# Shaping a minibinder against uracil-DNA glycosylase

The target was uracil-DNA glycosylase, with this sequence: MSCKWYNLCPLRRYERQGRISGFWADNYCKAAENWKNCKRFQQSQNGVYHPDNMMPDGTIDESLDN

Starting binder: SSILDVTPEEAISFFEIVKSDGKSPLELAKEAQGQFRYISPEKLAKIAEDVAKGSKTKEEAAKEFLDEYYAEMAKALQG

A model of the two together, with the target as the first chain:
């Protein structure tokens, strides 16, 4: 009931580094009613490139290396 | 811990998805393309085919993947 890519997503690496909070994981990646709305998931499903620093809502966090 | 690193747990997780998702190894490797910078989807899919057939464990495939991944990373960083 969560994103199948959860453990592989670059967001986990940023979280482990302390560079982003758990906000995105709680509201998208692990959210049973919202994980399919993640832009990262949708673009991966369609084979569309997206940078590692794109958040689930589609915004780019320019403070993160990519 | 670089954003470019892949842990054994992450490698194993990919092959768990190969066993459970139902899409072909190549389709799944293409969906994961942005998550593994130093291996092509084609090479990753080749490793994953043996997992899908049951001829290789996810742990064996993960070791093969990591060996290839870090070999490609080393080549890329020499330039």
């Amino acid at each position: 009931m969560s994103c199948k890519w959860y453990n592989l997503c670059p967001l986990r690496r940023y979280e482990r580094q302390g560079r982003i909070s758990g906000f995105w994981a709680d509201n998208y990646c692990k959210a049973a009613e919202n994980w399919k709305n993640c832009k990262r998931f949708q673009q991966s499903q369609n084979g569309v490139y997206h940078p590692d620093n794109m958040m689930p809502d589609g915004t780019i966090d320019e403070s993160l290396d990519n | 811990s670089s954003i470019l690193d892949v842990t054994p747990e992450e490698a194993i997780s990919f092959f768990e998805i190969v066993k459970s998702d139902g899409k072909s190894p190549l389709e799944l490797a293409k969906e994961a393309q942005g998550q593994f910078r130093y291996i092509s989807p084609e090479k990753l899919a080749k490793i994953a085919e043996d997992v899908a057939k049951g001829s290789k464990t996810k742990e064996e495939a993960a070791k093969e993947f990591l060996d290839e991944y870090y070999a490609e990373m080393a080549k890329a960083l020499q330039g």

All structures and effects described here come from predicting the complex and scoring its interface, with nothing measured.

## The loops and first helix

Round 1 made the change L4N in the binder's N-terminal loop, and it scored level with the parent sequence. Leucine had only grazed target R13 and asparagine found no lasting partner, so there was apparently little to lose. The change was not kept.

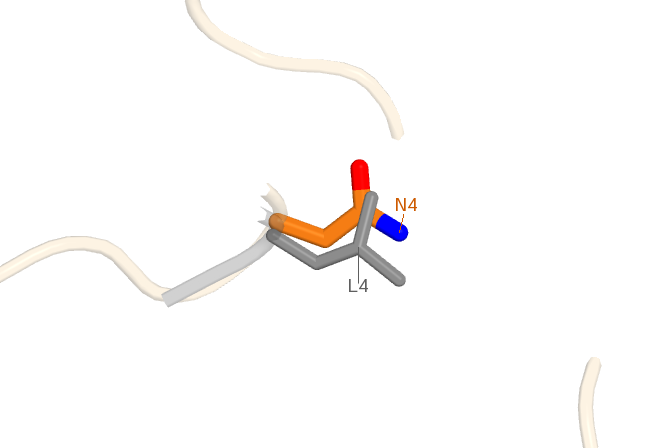
L4N, with the old side chain gray and the new orange; target residues, blue in close-ups, are too distant to appear here. Dashes in these pictures mark polar contacts in a single prediction; the text goes by what most predictions agree on, which may be fewer bonds.

In round 2, R37H, in the loop after helix 2, was predicted to be harmful. Arginine had formed a salt bridge with target D52, which the shorter, mostly neutral histidine would struggle to replace. That explanation is tentative, because the variant could not be placed reliably on the target. Arginine stayed.

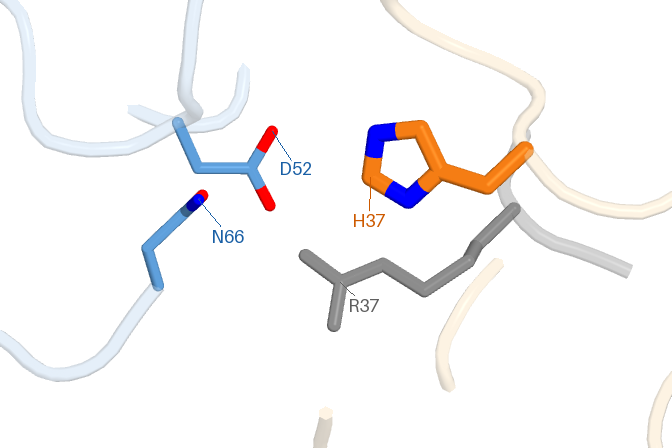
R37H beside target D52 and N66.

Round 3 combined E10D+I17A+L28W across helices 1 and 2, and scored far below the parent sequence. Binder E10 had paired with target R13 and R16 and rested against L8, while binder I17 and L28 both met target W5. Shortening two side chains and enlarging the third plausibly spoiled this fit, but no dependable binding geometry emerged and the blame cannot be divided. All three were discarded.

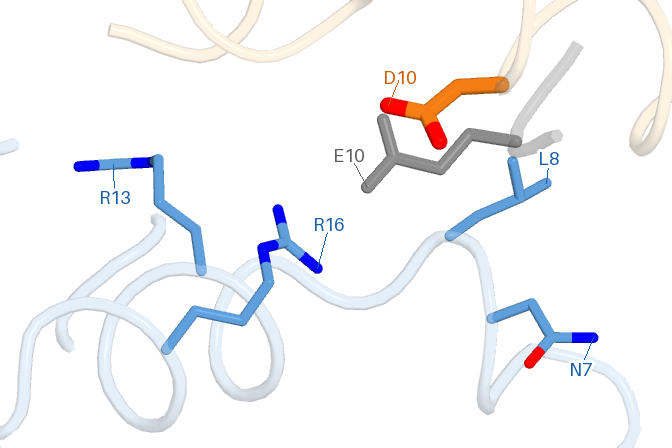
E10D with target N7, L8, R13 and R16.

S13T, in helix 1, was predicted to be harmless in round 4. Serine and threonine both lay against target L8, so the extra methyl group seemed to add nothing, and serine was retained.

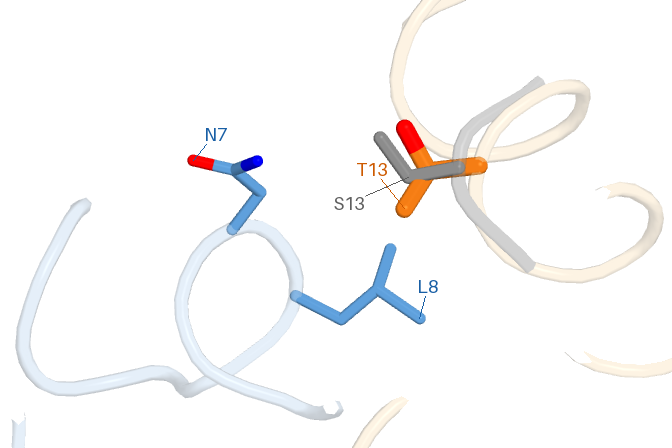
S13T near target N7 and L8.

## The second helix and the loops

Round 5 introduced A32V in helix 2, and the modelled interface improved. Both residues touched target W5, but the larger valine probably fitted the indole ring more snugly. Nearby, binder Q35 gained a hydrogen bond to the backbone of target L8 and contact with P10, although binder S13 and F36 lost touch with L8. A32V entered the parent sequence.

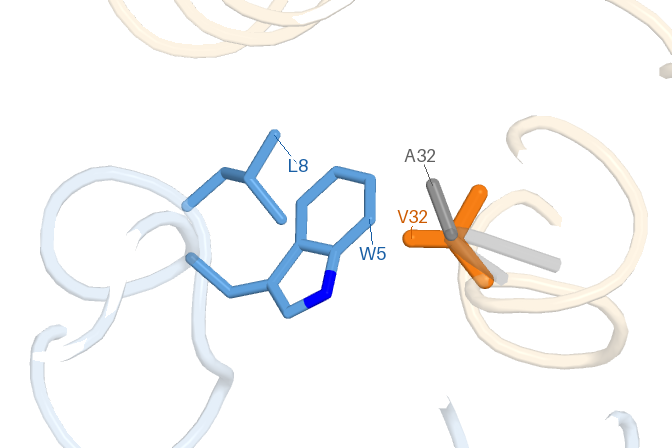
A32V with target W5 and L8.

Round 6 tried L4N on this background, where it scored below the parent sequence and was dropped. Neither residue held a steady contact with the target. The cost may have been indirect, since two hydrogen bonds disappeared: one from the backbone of binder E31 to target S44, the other from binder Q35 to the backbone of target L8.

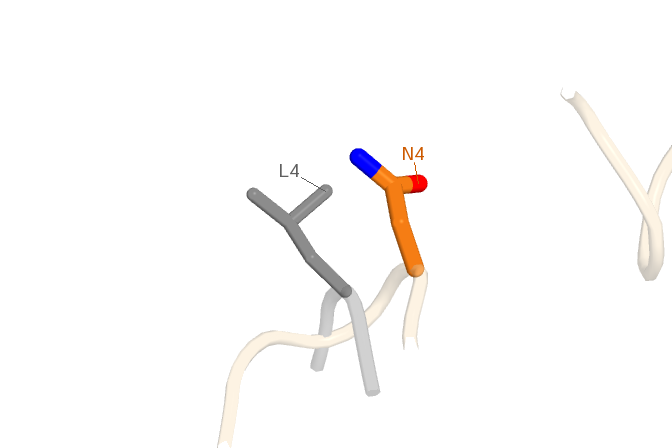
L4N, with no target residue near enough to draw.

With V6Q in round 7, the modelled interface deteriorated sharply. This loop valine had merely brushed target R13, and glutamine made no stable contact. However, binder S1 and I3 lost their backbone hydrogen bonds to target Q17 and R13, and I3 left target Y14. Valine, which was retained, may have helped set the loop's shape through its branched side chain.

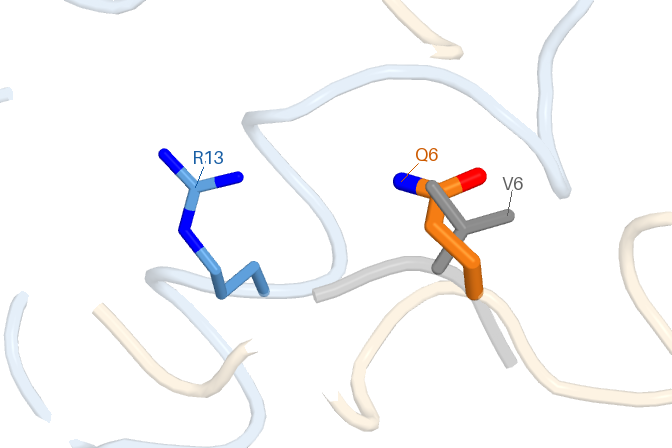
V6Q beside target R13.

Round 8 joined two loop changes with one in helix 2, D5N+K30R+R37H, and scored above the parent sequence. Binder N5 kept the backbone hydrogen bond to target R13, R30 just reached target G47, and H37 lay against target Y49 in place of arginine's salt bridge to D52. Elsewhere, binder T7, S13 and V32 gained contacts with target R13, N7 and L8, respectively, while S1 and I3 lost their backbone hydrogen bonds.

All three changes were carried forward, and none can be credited alone. R37H had been unfavorable by itself, which suggests that its effect depended on the surrounding sequence or was outweighed.

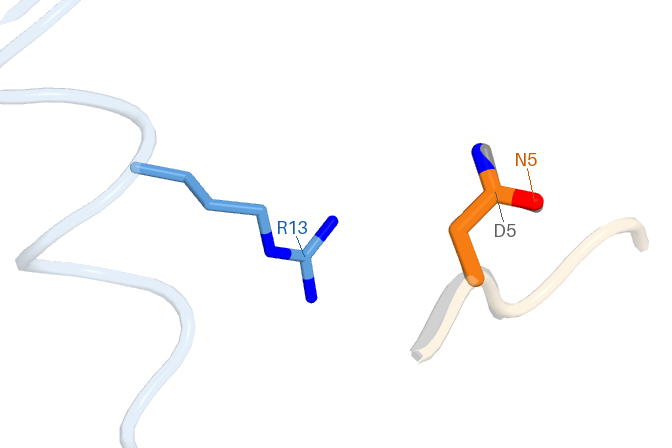
D5N near target R13, with the old binder laid onto the new pose.

In round 9, E31Q in helix 2 was predicted to be very harmful. Glutamine still touched target W5 and Q45, and its backbone bonded to S44, but the salt bridge to target K4 was gone. Because the two side chains are almost the same size, lost charge is the likeliest cause. Glutamate stayed.

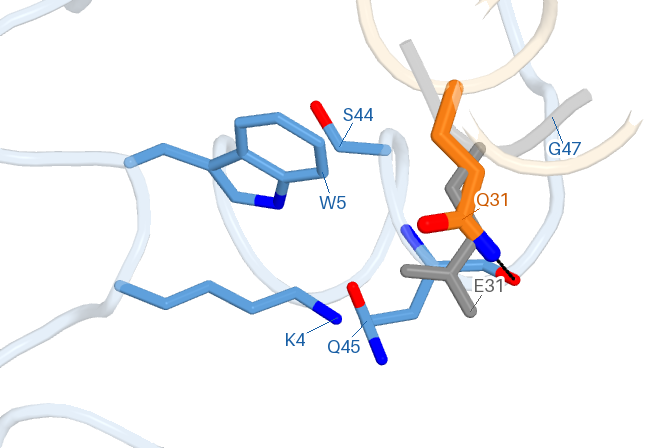
E31Q among target K4, W5, S44, Q45 and G47.

Round 10 applied L4N to the parent sequence from round 8, and the modelled interface improved greatly. Here leucine had been lightly touching target Y49 and D52. Asparagine hydrogen-bonded to both and to the backbone of H50, while nestling against Y49 and P51. The backbone of binder N5 also bonded to target D52, binder E9 paired with target R16, and binder Q35 reached target R40.

L4N was kept. It had been neutral in round 1 and unfavorable in round 6, so the intervening changes had probably brought the loop within reach of partners for an amide, which can both donate and accept hydrogen bonds.

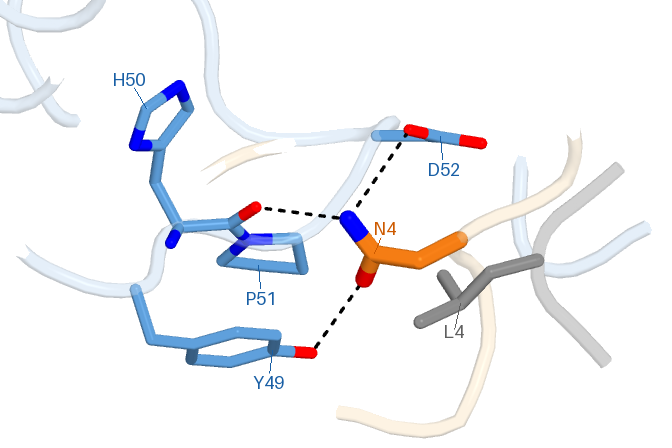
L4N with target Y49, H50, P51 and D52.

## Polar side chains on the helices

Round 11 shortened a helix 2 side chain with Q35N, which scored below the parent sequence. Glutamine had hydrogen-bonded to target R40 and the L8 backbone while touching P10. Asparagine bonded to target S44 and H50 instead, and binder E31 lost its backbone bond to S44. The longer reach of glutamine apparently suited this site, and it was retained.

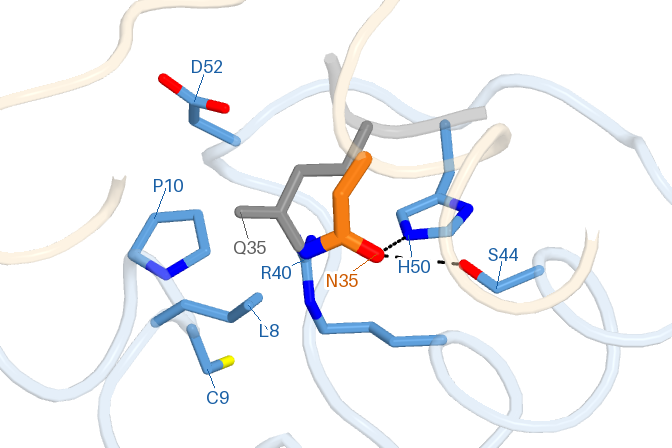
Q35N among target L8, P10, R40, S44 and H50.

S13K, in helix 1, left the modelled interface about as favorable as before in round 12. Lysine rested against target N7, as serine by now did, and its charge found no partner. Like threonine earlier, it was tolerated but not adopted.

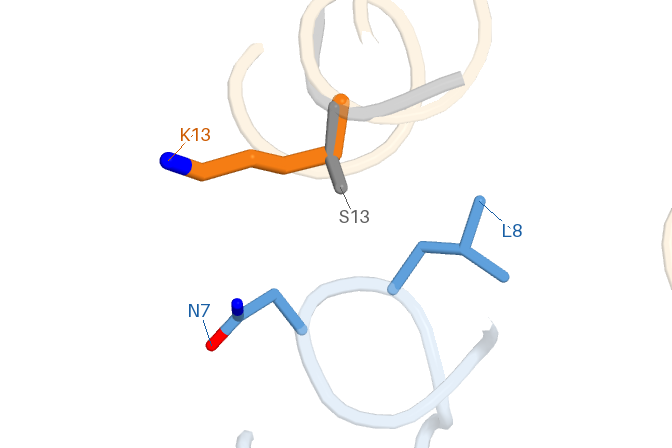
S13K beside target N7 and L8.

Round 13 repeated E31Q, now alongside N4, and it scored far below the parent sequence. Glutamine kept the backbone bond to target S44 but lost the K4 salt bridge and the W5 contact. Binder N4 also lost its hydrogen bonds to target Y49 and H50. The change was again rejected, strengthening the inference that this position needed its negative charge.

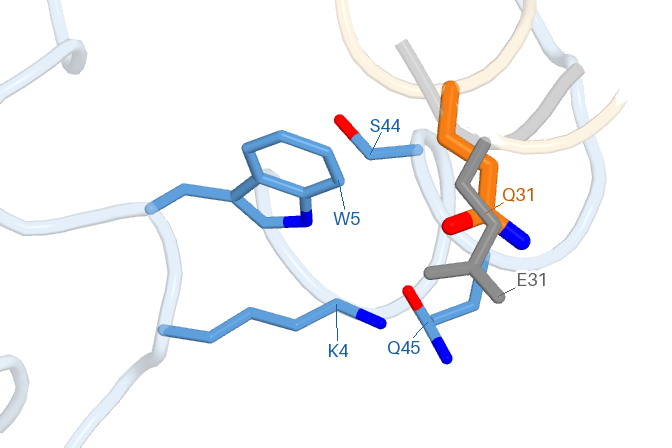
E31Q with target K4, W5, S44 and Q45.

## The loops and the end of the second helix

In round 14, N4R in the N-terminal loop made the modelled interface deteriorate markedly. Arginine formed a salt bridge with target D52 but gave up asparagine's network with Y49, H50 and P51. Neighboring binder N5 lost its backbone bonds to target R13 and D52. One charge pair seemingly could not replace several closely fitted hydrogen bonds, and asparagine stayed.

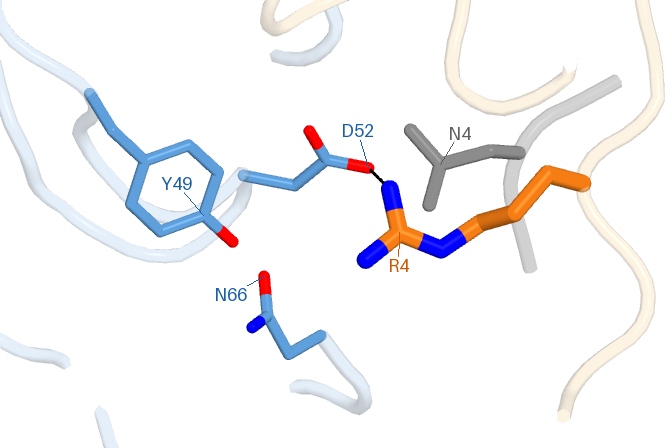
N4R near target Y49, D52 and N66, with the old binder laid onto the new pose.

Round 15 reversed a charge in the loop between helices 1 and 2 with K23D, which was predicted to be harmless. Lysine had sat near the like-charged target K4, and aspartate formed a salt bridge with it. Binder D21 lost its own bridge to K4, however, so one pairing may simply have replaced another. The change was not kept.

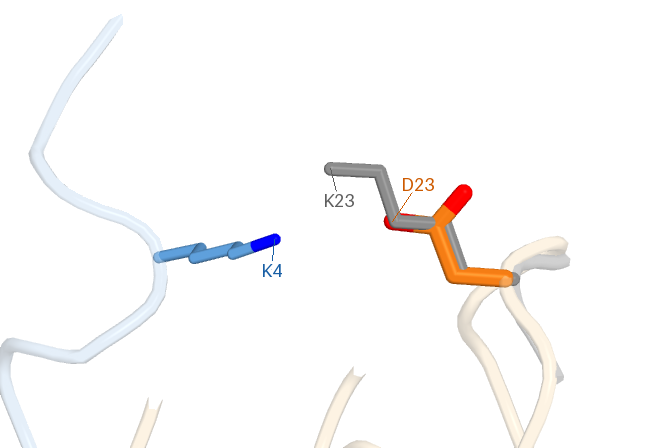
K23D beside target K4.

Round 16 made V32T+G34F+H37R, in helix 2 and the following loop, and the combination was predicted to be very harmful. Threonine still touched target W5, though with a more polar side chain. Phenylalanine lay across target G47, V48 and Y49, but glycine's backbone-to-backbone hydrogen bond with H50 was lost. Arginine exchanged contact with target Y49 for a salt bridge to D52.

Binder N4 also lost its bonds to target Y49 and H50. The bulky ring may have displaced that target loop relative to the binder, but no change was isolated, and all three were discarded.

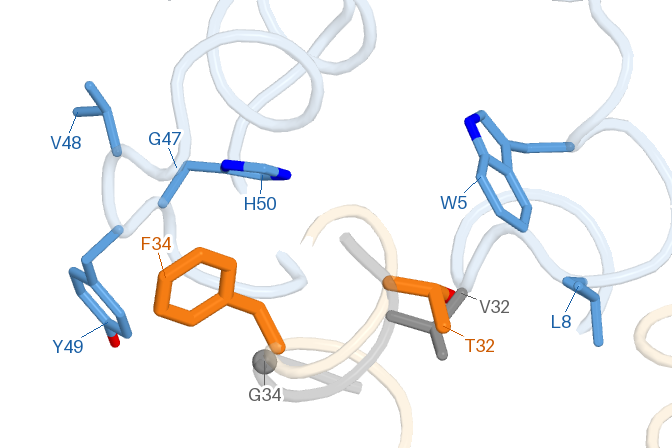
G34F and V32T near target W5, L8 and G47 to H50, with the old binder laid onto the new pose.

## The whole interface

The best design was that of round 10. It carried L4N+D5N+K30R+A32V+R37H, scored far above the starting binder and had a confidently predicted interface.

Final binder: SSINNVTPEEAISFFEIVKSDGKSPLELAREVQGQFHYISPEKLAKIAEDVAKGSKTKEEAAKEFLDEYYAEMAKALQG

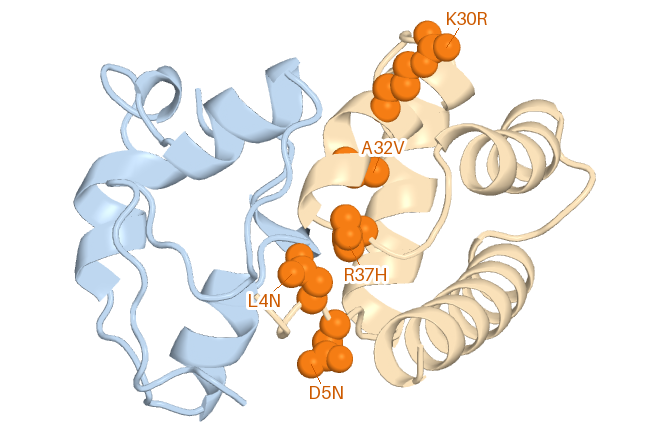
The final complex, with the target pale blue, the binder pale orange and side chains that differ from the start as orange spheres.

The predictions favor a hydrophobic patch over target W5 and L8, supplied by binder F14, I17, L28, V32 and F36, with valine preferred to alanine at position 32. Around it, they favor acidic side chains facing the target's basic ones. Binder E31 opposite target K4 has the strongest support, while binder E9 and E10 paired with target R16 and R13.

At the polar sites, the predictions favor amides of suitable length: glutamine at binder position 35 to span target L8 and R40, and asparagine at position 4 once it can reach the target loop from Y49 to D52. Binder G34 and H37 also met that loop, though their separate contributions are uncertain. Binder positions 13 and 23 tolerated the alternatives tried.

The predictions argue against neutralizing binder E31, shortening Q35, replacing V6 with glutamine or trading the N4 network for a lone salt bridge. They also suggest caution with large aromatic residues at binder positions 28 and 34, although these were tested only in combinations.